Side-chain variants of a minibinder against UPF0303 protein BK127_23995

The target was the UPF0303 protein BK127_23995, from a bacterium of the Terrabacteria group. Its binding site comprised a β-strand, one face of a neighbouring helix and the adjoining loops.

Target sequence: MEDCTALLEQLLQEEQELQFKTFTNQMAFEIGCRIVAKAASEHKSILVDITKNGQSIFHCAMEGKTLNNAQWVKRKSNVVNQFGRSSYYMSVLLKSKQITMREWGFVDPNEYAAVGGSFPIIIEGVGVVGSVTVSGLPQEQDHQLVTSVLKEFVNTAK

Starting sequence of the 65-residue minibinder: GIRNLTVTKTGTRIEIEFTLPDGGSVYLYLNDAYDMSADEPRAIVLEGIDAAVIKLEEADEEANQ

Modelled complex:
Amino acid sequence: MEDCTALLEQLLQEEQELQFKTFTNQMAFEIGCRIVAKAASEHKSILVDITKNGQSIFHCAMEGKTLNNAQWVKRKSNVVNQFGRSSYYMSVLLKSKQITMREWGFVDPNEYAAVGGSFPIIIEGVGVVGSVTVSGLPQEQDHQLVTSVLKEFVNTAK
Amino acid sequence: GIRNLTVTKTGTRIEIEFTLPDGGSVYLYLNDAYDMSADEPRAIVLEGIDAAVIKLEEADEEANQ
């Protein structure tokens, strides 16, 4: 579909634009806090997790977020780690091909969720080193919350 | 604004708790904070989250008056 084609192109462009020269734990904290602030200002309740090199370095559970939301975060982040693409990109890609994650990637759907909300932490010249993940909203909103904050952070860091 | 803000560093882990104006609790943490004291995360929360909450409260109050 042409709409899927344009959206897939947009999502890949976001991954090309939202890259870092370095990514420190303080940057993770600032990004995580900005995501929480944006959610709070809109009366939204989310769980945010930022993982680098296989370790959760920032984690925030707002009121009402539980182990179920943490499982969603893990499953979305696993898609980023396995495929090197945002979980929203994978969601749109699989929908456009009319196949499941199990069929495409031969992975356990209990451990992988191609559902928007996880975005790769990309270091220029290195590749994907982690993920920024949100759970608690519809997938498009989870994704946009992450990418809008990353856009702000990358633009001010220029 | 946010209430009951506590920031505690234990080793390299920093834990932060506070309450939103509507009563909702927030718990967050940062792991591997080797080079950060508790002061830096506190400032970031106040400048980011608390500032955003305060602006929202001011807008709500103006709309209700």
């Amino acid at each position: 579909m042409e709409d899927c084609t344009a959206l897939l192109e947009q999502l890949l462009q976001e991954e090309q634009e939202l890259q870092f020269k370095t990514f420190t734990n303080q940057m993770a904290f600032e990004i995580g806090c900005r995501i929480v602030a944006k959610a709070a200002s809109e009366h939204k309740s989310i769980l945010v997790d930022i993982t680098k090199n296989g370790q959760s370095i920032f984690h925030c559970a707002m009121e009402g977020k539980t182990l179920n939301n943490a499982q969603w975060v893990k499953r979305k982040s696993n898609v980023v780690n396995q495929f090197g693409r945002s979980s929203y990109y994978m969601s749109v890609l699989l929908k456009s091909k009319q196949i499941t994650m199990r069929e495409w990637g031969f992975v356990d759907p209990n451990e992988y969720a191609a559902v928007g909300g996880s975005f790769p932490i990309i270091i220029e010249g290195v590749g994907v080193v982690g993920s920024v993940t949100v759970s608690g909203l519809p997938q498009e909103q989870d994704h946009q919350l992450v990418t809008s904050v990353l856009k702000e952070f990358v633009n001010t860091a220029k | 604004g946010i209430r009951n803000l506590t920031v505690t560093k234990t080793g390299t882990r920093i834990e932060i708790e506070f309450t939103l104006p509507d009563g909702g609790s927030v718990y967050l943490y940062l792991n591997d904070a080797y080079d950060m004291s508790a002061d830096e995360p506190r400032a970031i929360v106040l400048e980011g989250i608390d500032a955003a909450v305060i602006k929202l409260e001011e807008a709500d109050e103006e709309a209700n008056q």

The binder's third strand paired with the target backbone from Ile57 to Glu63, while the binder's helix lay along the target helix bearing Phe29, Cys33 and Ala37. All structures and effects described here were predicted by computation, and none was measured in an experiment. Each design made one swap in the parent sequence, meaning the best binder up to that point, and was compared with it.

The first design had methionine in place of Leu30, a third-strand residue that rested against target Phe29. Computed binding went up, and the swap was kept. Methionine retained the aromatic contact and also reached target Asn25, suggesting that its longer, flexible chain fitted this space better.

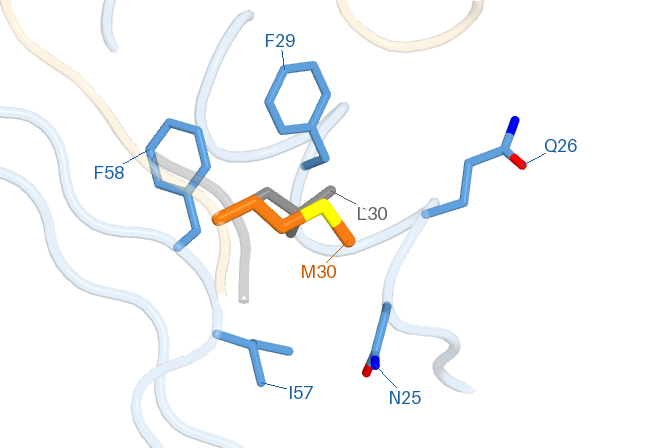
Methionine (orange) in place of Leu30 (gray), with target Asn25, Gln26, Phe29, Ile57 and Phe58 in blue. Only one of the repeated predictions is pictured each time, with dashes for its possible hydrogen bonds; some don't hold up in repeat predictions, and the text doesn't count them.

Isoleucine was then put in place of Gly48, a helix residue that only grazed target Ala37. The predicted effect was large and positive, and Ile48 joined the parent sequence. It packed against target Cys33 and Arg34, although binder Met36 lost touch with target Gln26, and binder Ile49 with target Ala37. Isoleucine probably filled a gap between the helices, and it also favors helical structure more than glycine does.

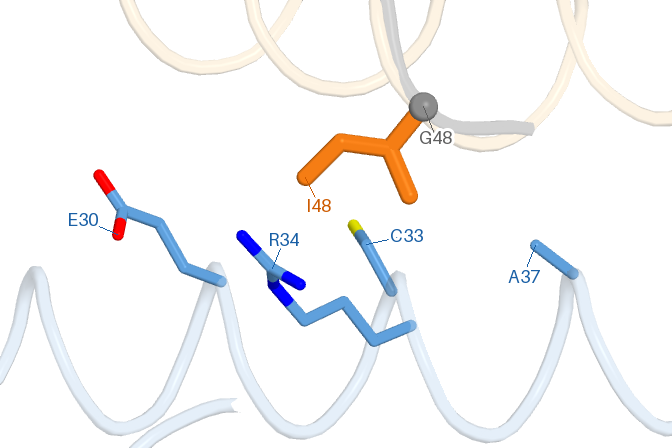
Isoleucine in place of Gly48, with target Glu30, Cys33, Arg34 and Ala37.

The next design carried valine in place of Asn31, whose side chain hydrogen-bonded to the backbone of target Ser56. Computed binding was essentially unchanged, and asparagine stayed. Valine preserved the strand pairing with target Ile57, packed against that residue and made a backbone hydrogen bond to target Asn25. These contacts may have offset the loss of the asparagine's bond and several nearby interactions.

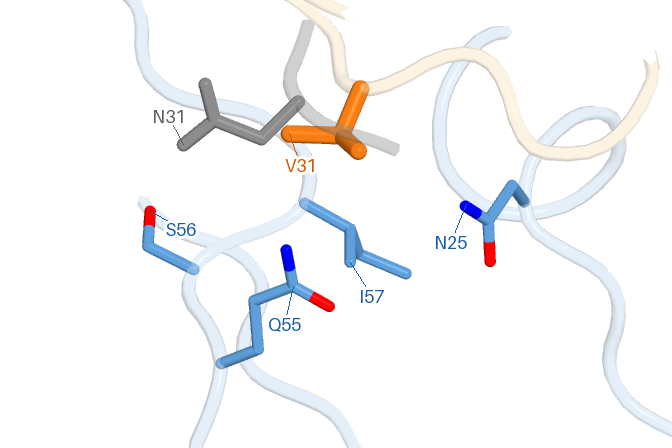
Valine in place of Asn31, with target Asn25, Gln55, Ser56 and Ile57.

Glutamate was tried in place of Asp32, a loop residue whose backbone hydrogen-bonded to target Asn25. The swap was predicted to weaken binding greatly and was dropped. The complex could not be modelled reliably, so contacts offered no explanation. Since the charge was unchanged, the shorter aspartate may have mattered for the loop's shape.

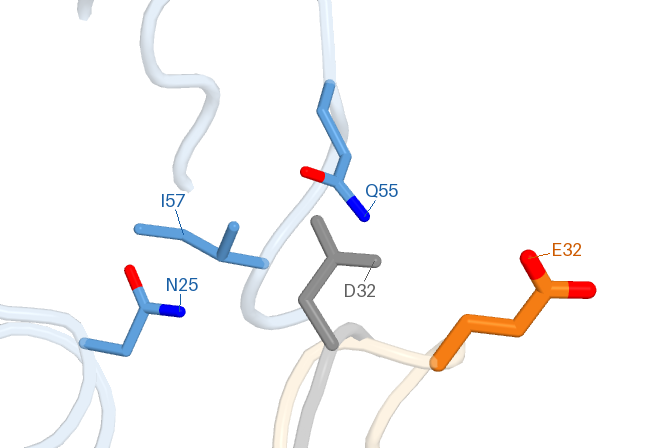
Glutamate in place of Asp32, with target Asn25, Gln55 and Ile57.

Another design had glutamate in place of Tyr27, which paired backbone to backbone with target Ala61. The predicted effect was neutral, and the parent sequence stood. The pairing persisted, and binder Ser25 gained a hydrogen bond to target Glu63. Position 27 appeared to contribute mainly through its backbone.

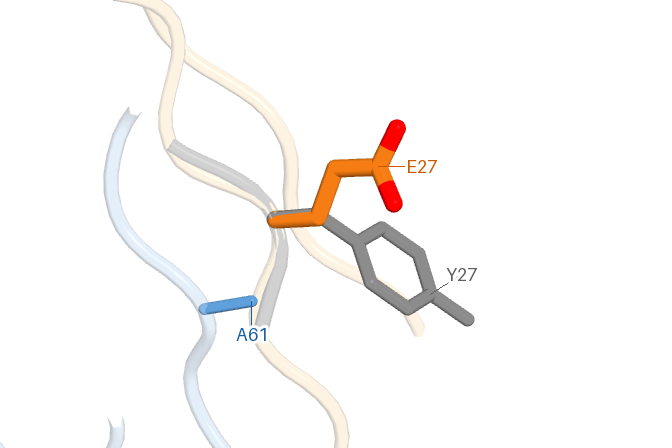
Glutamate in place of Tyr27, with target Ala61.

Lysine was put in place of Ile48, which lay against target Cys33 and Arg34. Computed binding went down sharply, so isoleucine remained. Lysine touched the same residues but brought its positive charge close to that of the arginine, making repulsion the likely cause.

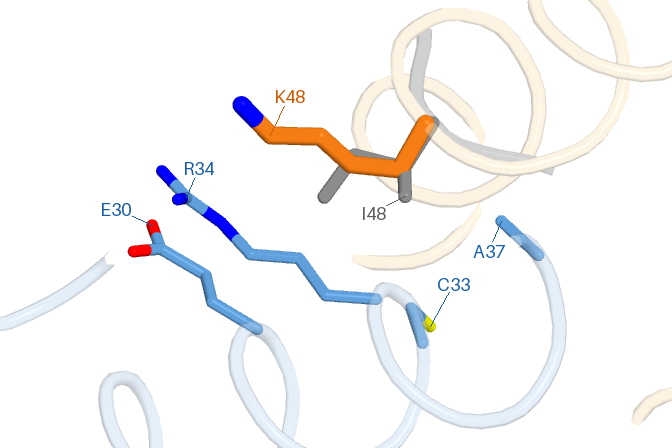
Lysine in place of Ile48, with target Glu30, Cys33, Arg34 and Ala37.

Farther along the binder helix, asparagine went in place of Leu56, which contacted target Ser41 and His43. This made no appreciable difference to predicted binding and was not adopted. Asparagine still touched the serine and hydrogen-bonded to the histidine, apparently an even trade for the leucine's packing.

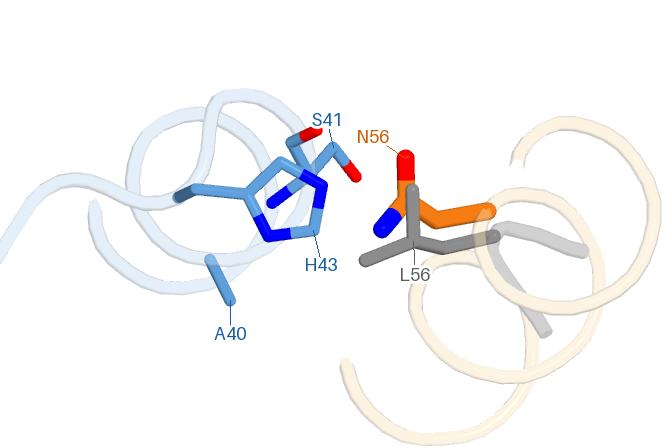
Asparagine in place of Leu56, with target Ala40, Ser41 and His43.

Aspartate was tested in place of Asn31, the strand residue bonded to the backbones of target Ser56 and Ile57. The predicted effect was negative, and the swap was discarded. The strand pairing survived, but the bond to target Ser56 did not. Valine had given up that bond without penalty, so the cost more likely came from placing a negative charge near backbone carbonyl oxygens.

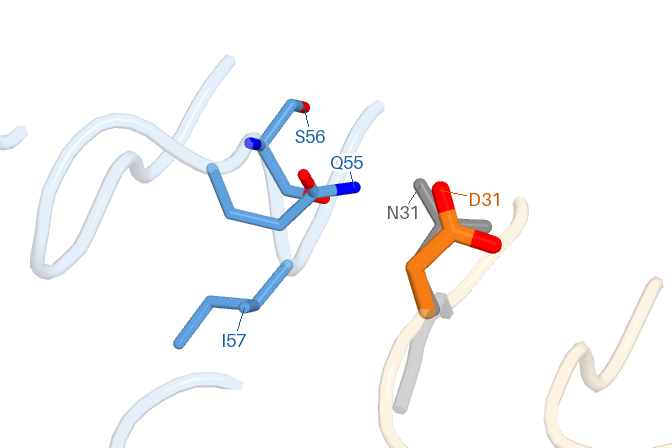
Aspartate in place of Asn31, with target Gln55, Ser56 and Ile57.

Leucine was then put back in place of Met30, which touched target Asn25 and Phe29. Computed binding went down, and methionine was retained. Leucine met only the phenylalanine, supporting the idea that methionine's extra reach was useful.

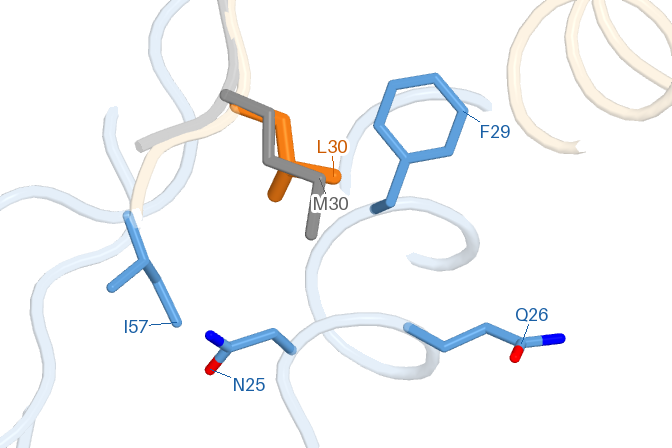
Leucine in place of Met30, with target Asn25, Gln26, Phe29 and Ile57.

The following design had tyrosine in place of Ile49, a helix residue seated against target Cys33 and Val36. It was predicted to bind far more weakly and was set aside. Tyrosine found no stable contact with the target. Binder Lys55 now touched target Ser41, but binder Val26 and Leu28 parted from target Met62 and Phe29, respectively. The ring was probably too bulky for the space and disturbed the surrounding interface.

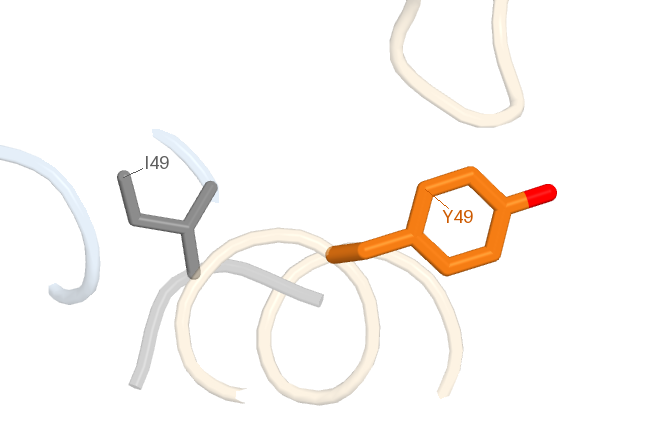
Tyrosine in place of Ile49, with the earlier binder overlaid on the new pose and no target residue near enough to draw.

Alanine was tried in place of Leu56, the neighbour of target Ser41 and His43. This swap was predicted to strengthen binding and entered the parent sequence. Alanine touched only the serine, but binder Leu20 now met target Ala40, and binder Asp60 hydrogen-bonded to target His43. A side chain smaller than leucine or asparagine may have let this region settle closer to the target.

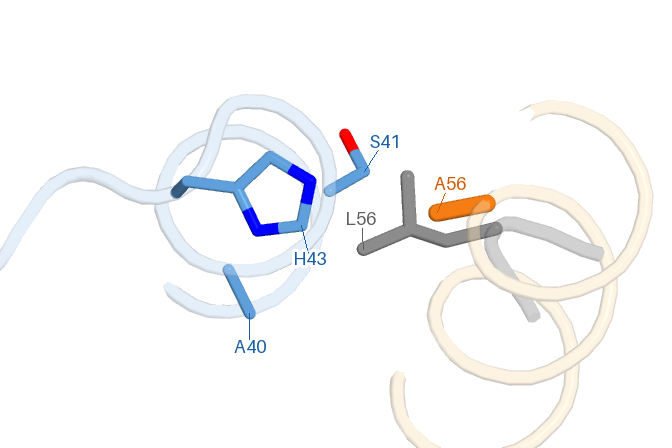
Alanine in place of Leu56, with target Ala40, Ser41 and His43.

On the binder's third strand, leucine went in place of Val26, which rested on target Met62. The predicted effect was strongly negative, and valine stayed. Leucine reached target Cys60 as well, but binder Ser25 lost its backbone pairing with target Glu63, and binder Leu20 left target Ala40. The larger side chain seemed to wedge this end of the interface apart.

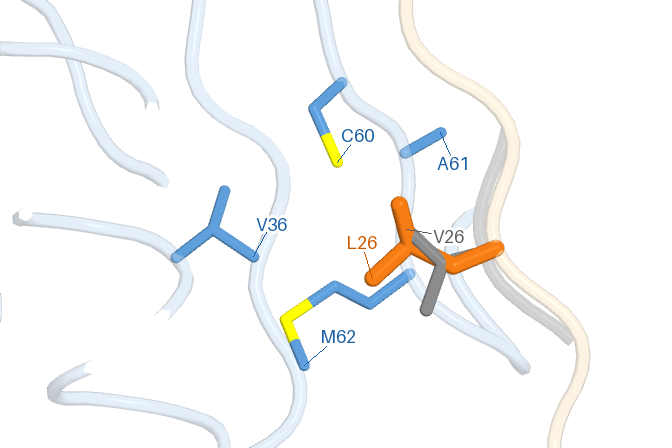
Leucine in place of Val26, with target Val36, Cys60, Ala61 and Met62.

Methionine was put in place of Ile49, which at this stage touched target Cys33, Val36 and Ala37. Computed binding fell steeply, and the swap was rejected. Methionine kept the cysteine and valine contacts but not the one with alanine. The compact, branched isoleucine probably matched this surface better.

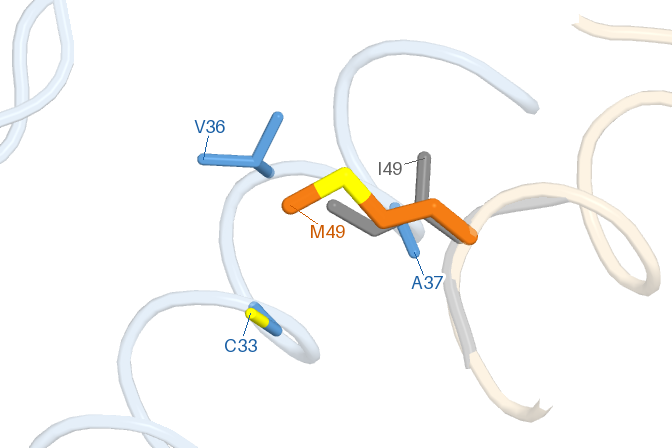
Methionine in place of Ile49, with target Cys33, Val36 and Ala37.

Early in the binder helix, alanine went in place of Pro41, which lay against target Phe29. Computed binding went up, and the swap was carried forward. Alanine held that contact, while binder Met36 gained one with the same ring and binder Asp32 with target Ile57. Binder Leu28 and Ile44 lost contact with target Phe29 and Cys33, respectively. Removing the rigid proline may have let the preceding loop fit the target better.

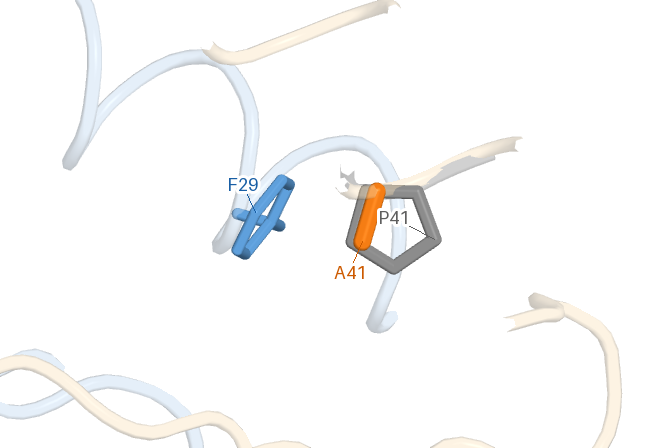
Alanine in place of Pro41, with target Phe29.

With Ala41 in the parent sequence, methionine was again put in place of Ile49, now touching target Cys33 and Val36. The swap was predicted to weaken binding and was not kept. Methionine met both residues, but binder Val26 lost target Met62. Across the designs at position 49, side-chain shape seemed more important than any single contact.

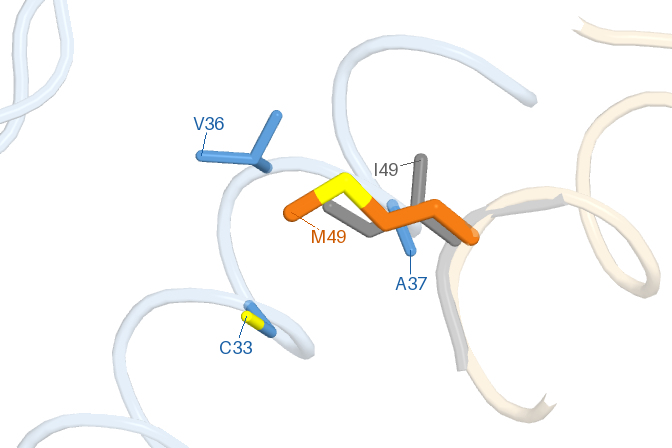
Methionine in place of Ile49, shown beside target Cys33, Val36 and Ala37.

Proline was tested in place of Ser25, whose backbone hydrogen-bonded to target Glu63. Computed binding held level, and serine remained. Proline, which has no amide hydrogen, lost the bond to the glutamate side chain but kept the backbone pairing and packed against that residue, perhaps in compensation.

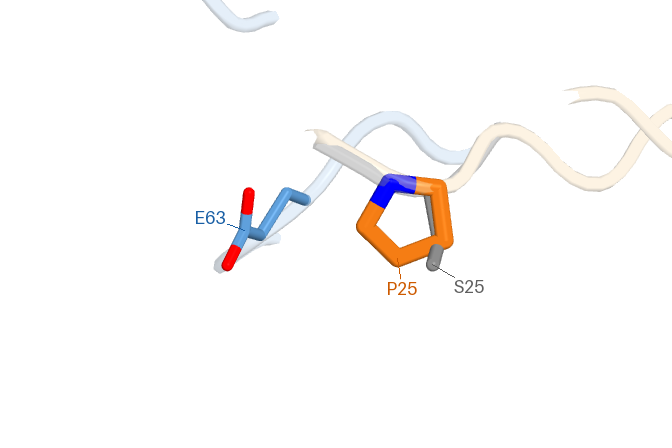
Proline in place of Ser25, with target Glu63.

The best design combined methionine in place of Leu30, alanine in place of Pro41, isoleucine in place of Gly48 and alanine in place of Leu56. Its predicted binding was far stronger than that of the starting sequence, and its interface was modelled with confidence.

Final sequence: GIRNLTVTKTGTRIEIEFTLPDGGSVYLYMNDAYDMSADEARAIVLEIIDAAVIKAEEADEEANQ

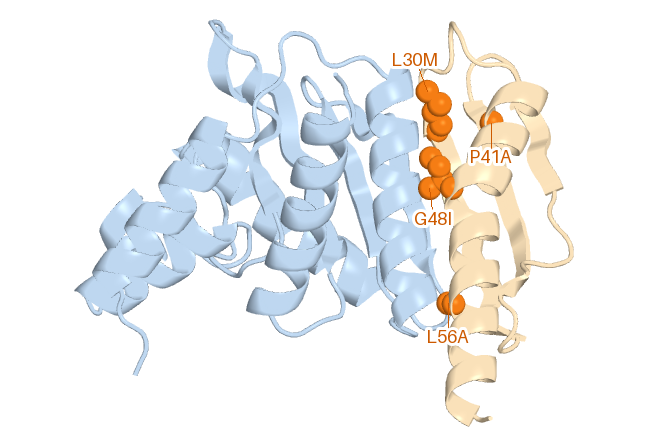
The whole final complex, with the target in pale blue, the binder in pale orange and side chains that differ from the start as orange spheres.

Overall, the predictions favored a binder that paired with the target strand through the backbone of positions 25, 27, 29 and 31 and covered the target helix with closely fitting nonpolar side chains. They favored isoleucine at binder positions 48 and 49 around target Cys33, methionine at 30 against target Asn25 and Phe29, and valine at 26 against target Met62. Alanine was preferred at binder positions 41 and 56, and aspartate at 32, whereas positions 25 and 27 each tolerated a very different residue. The predictions argued against positive charge at binder position 48 beside target Arg34, negative charge at 31, and longer or bulkier side chains at 26, 32 and 49.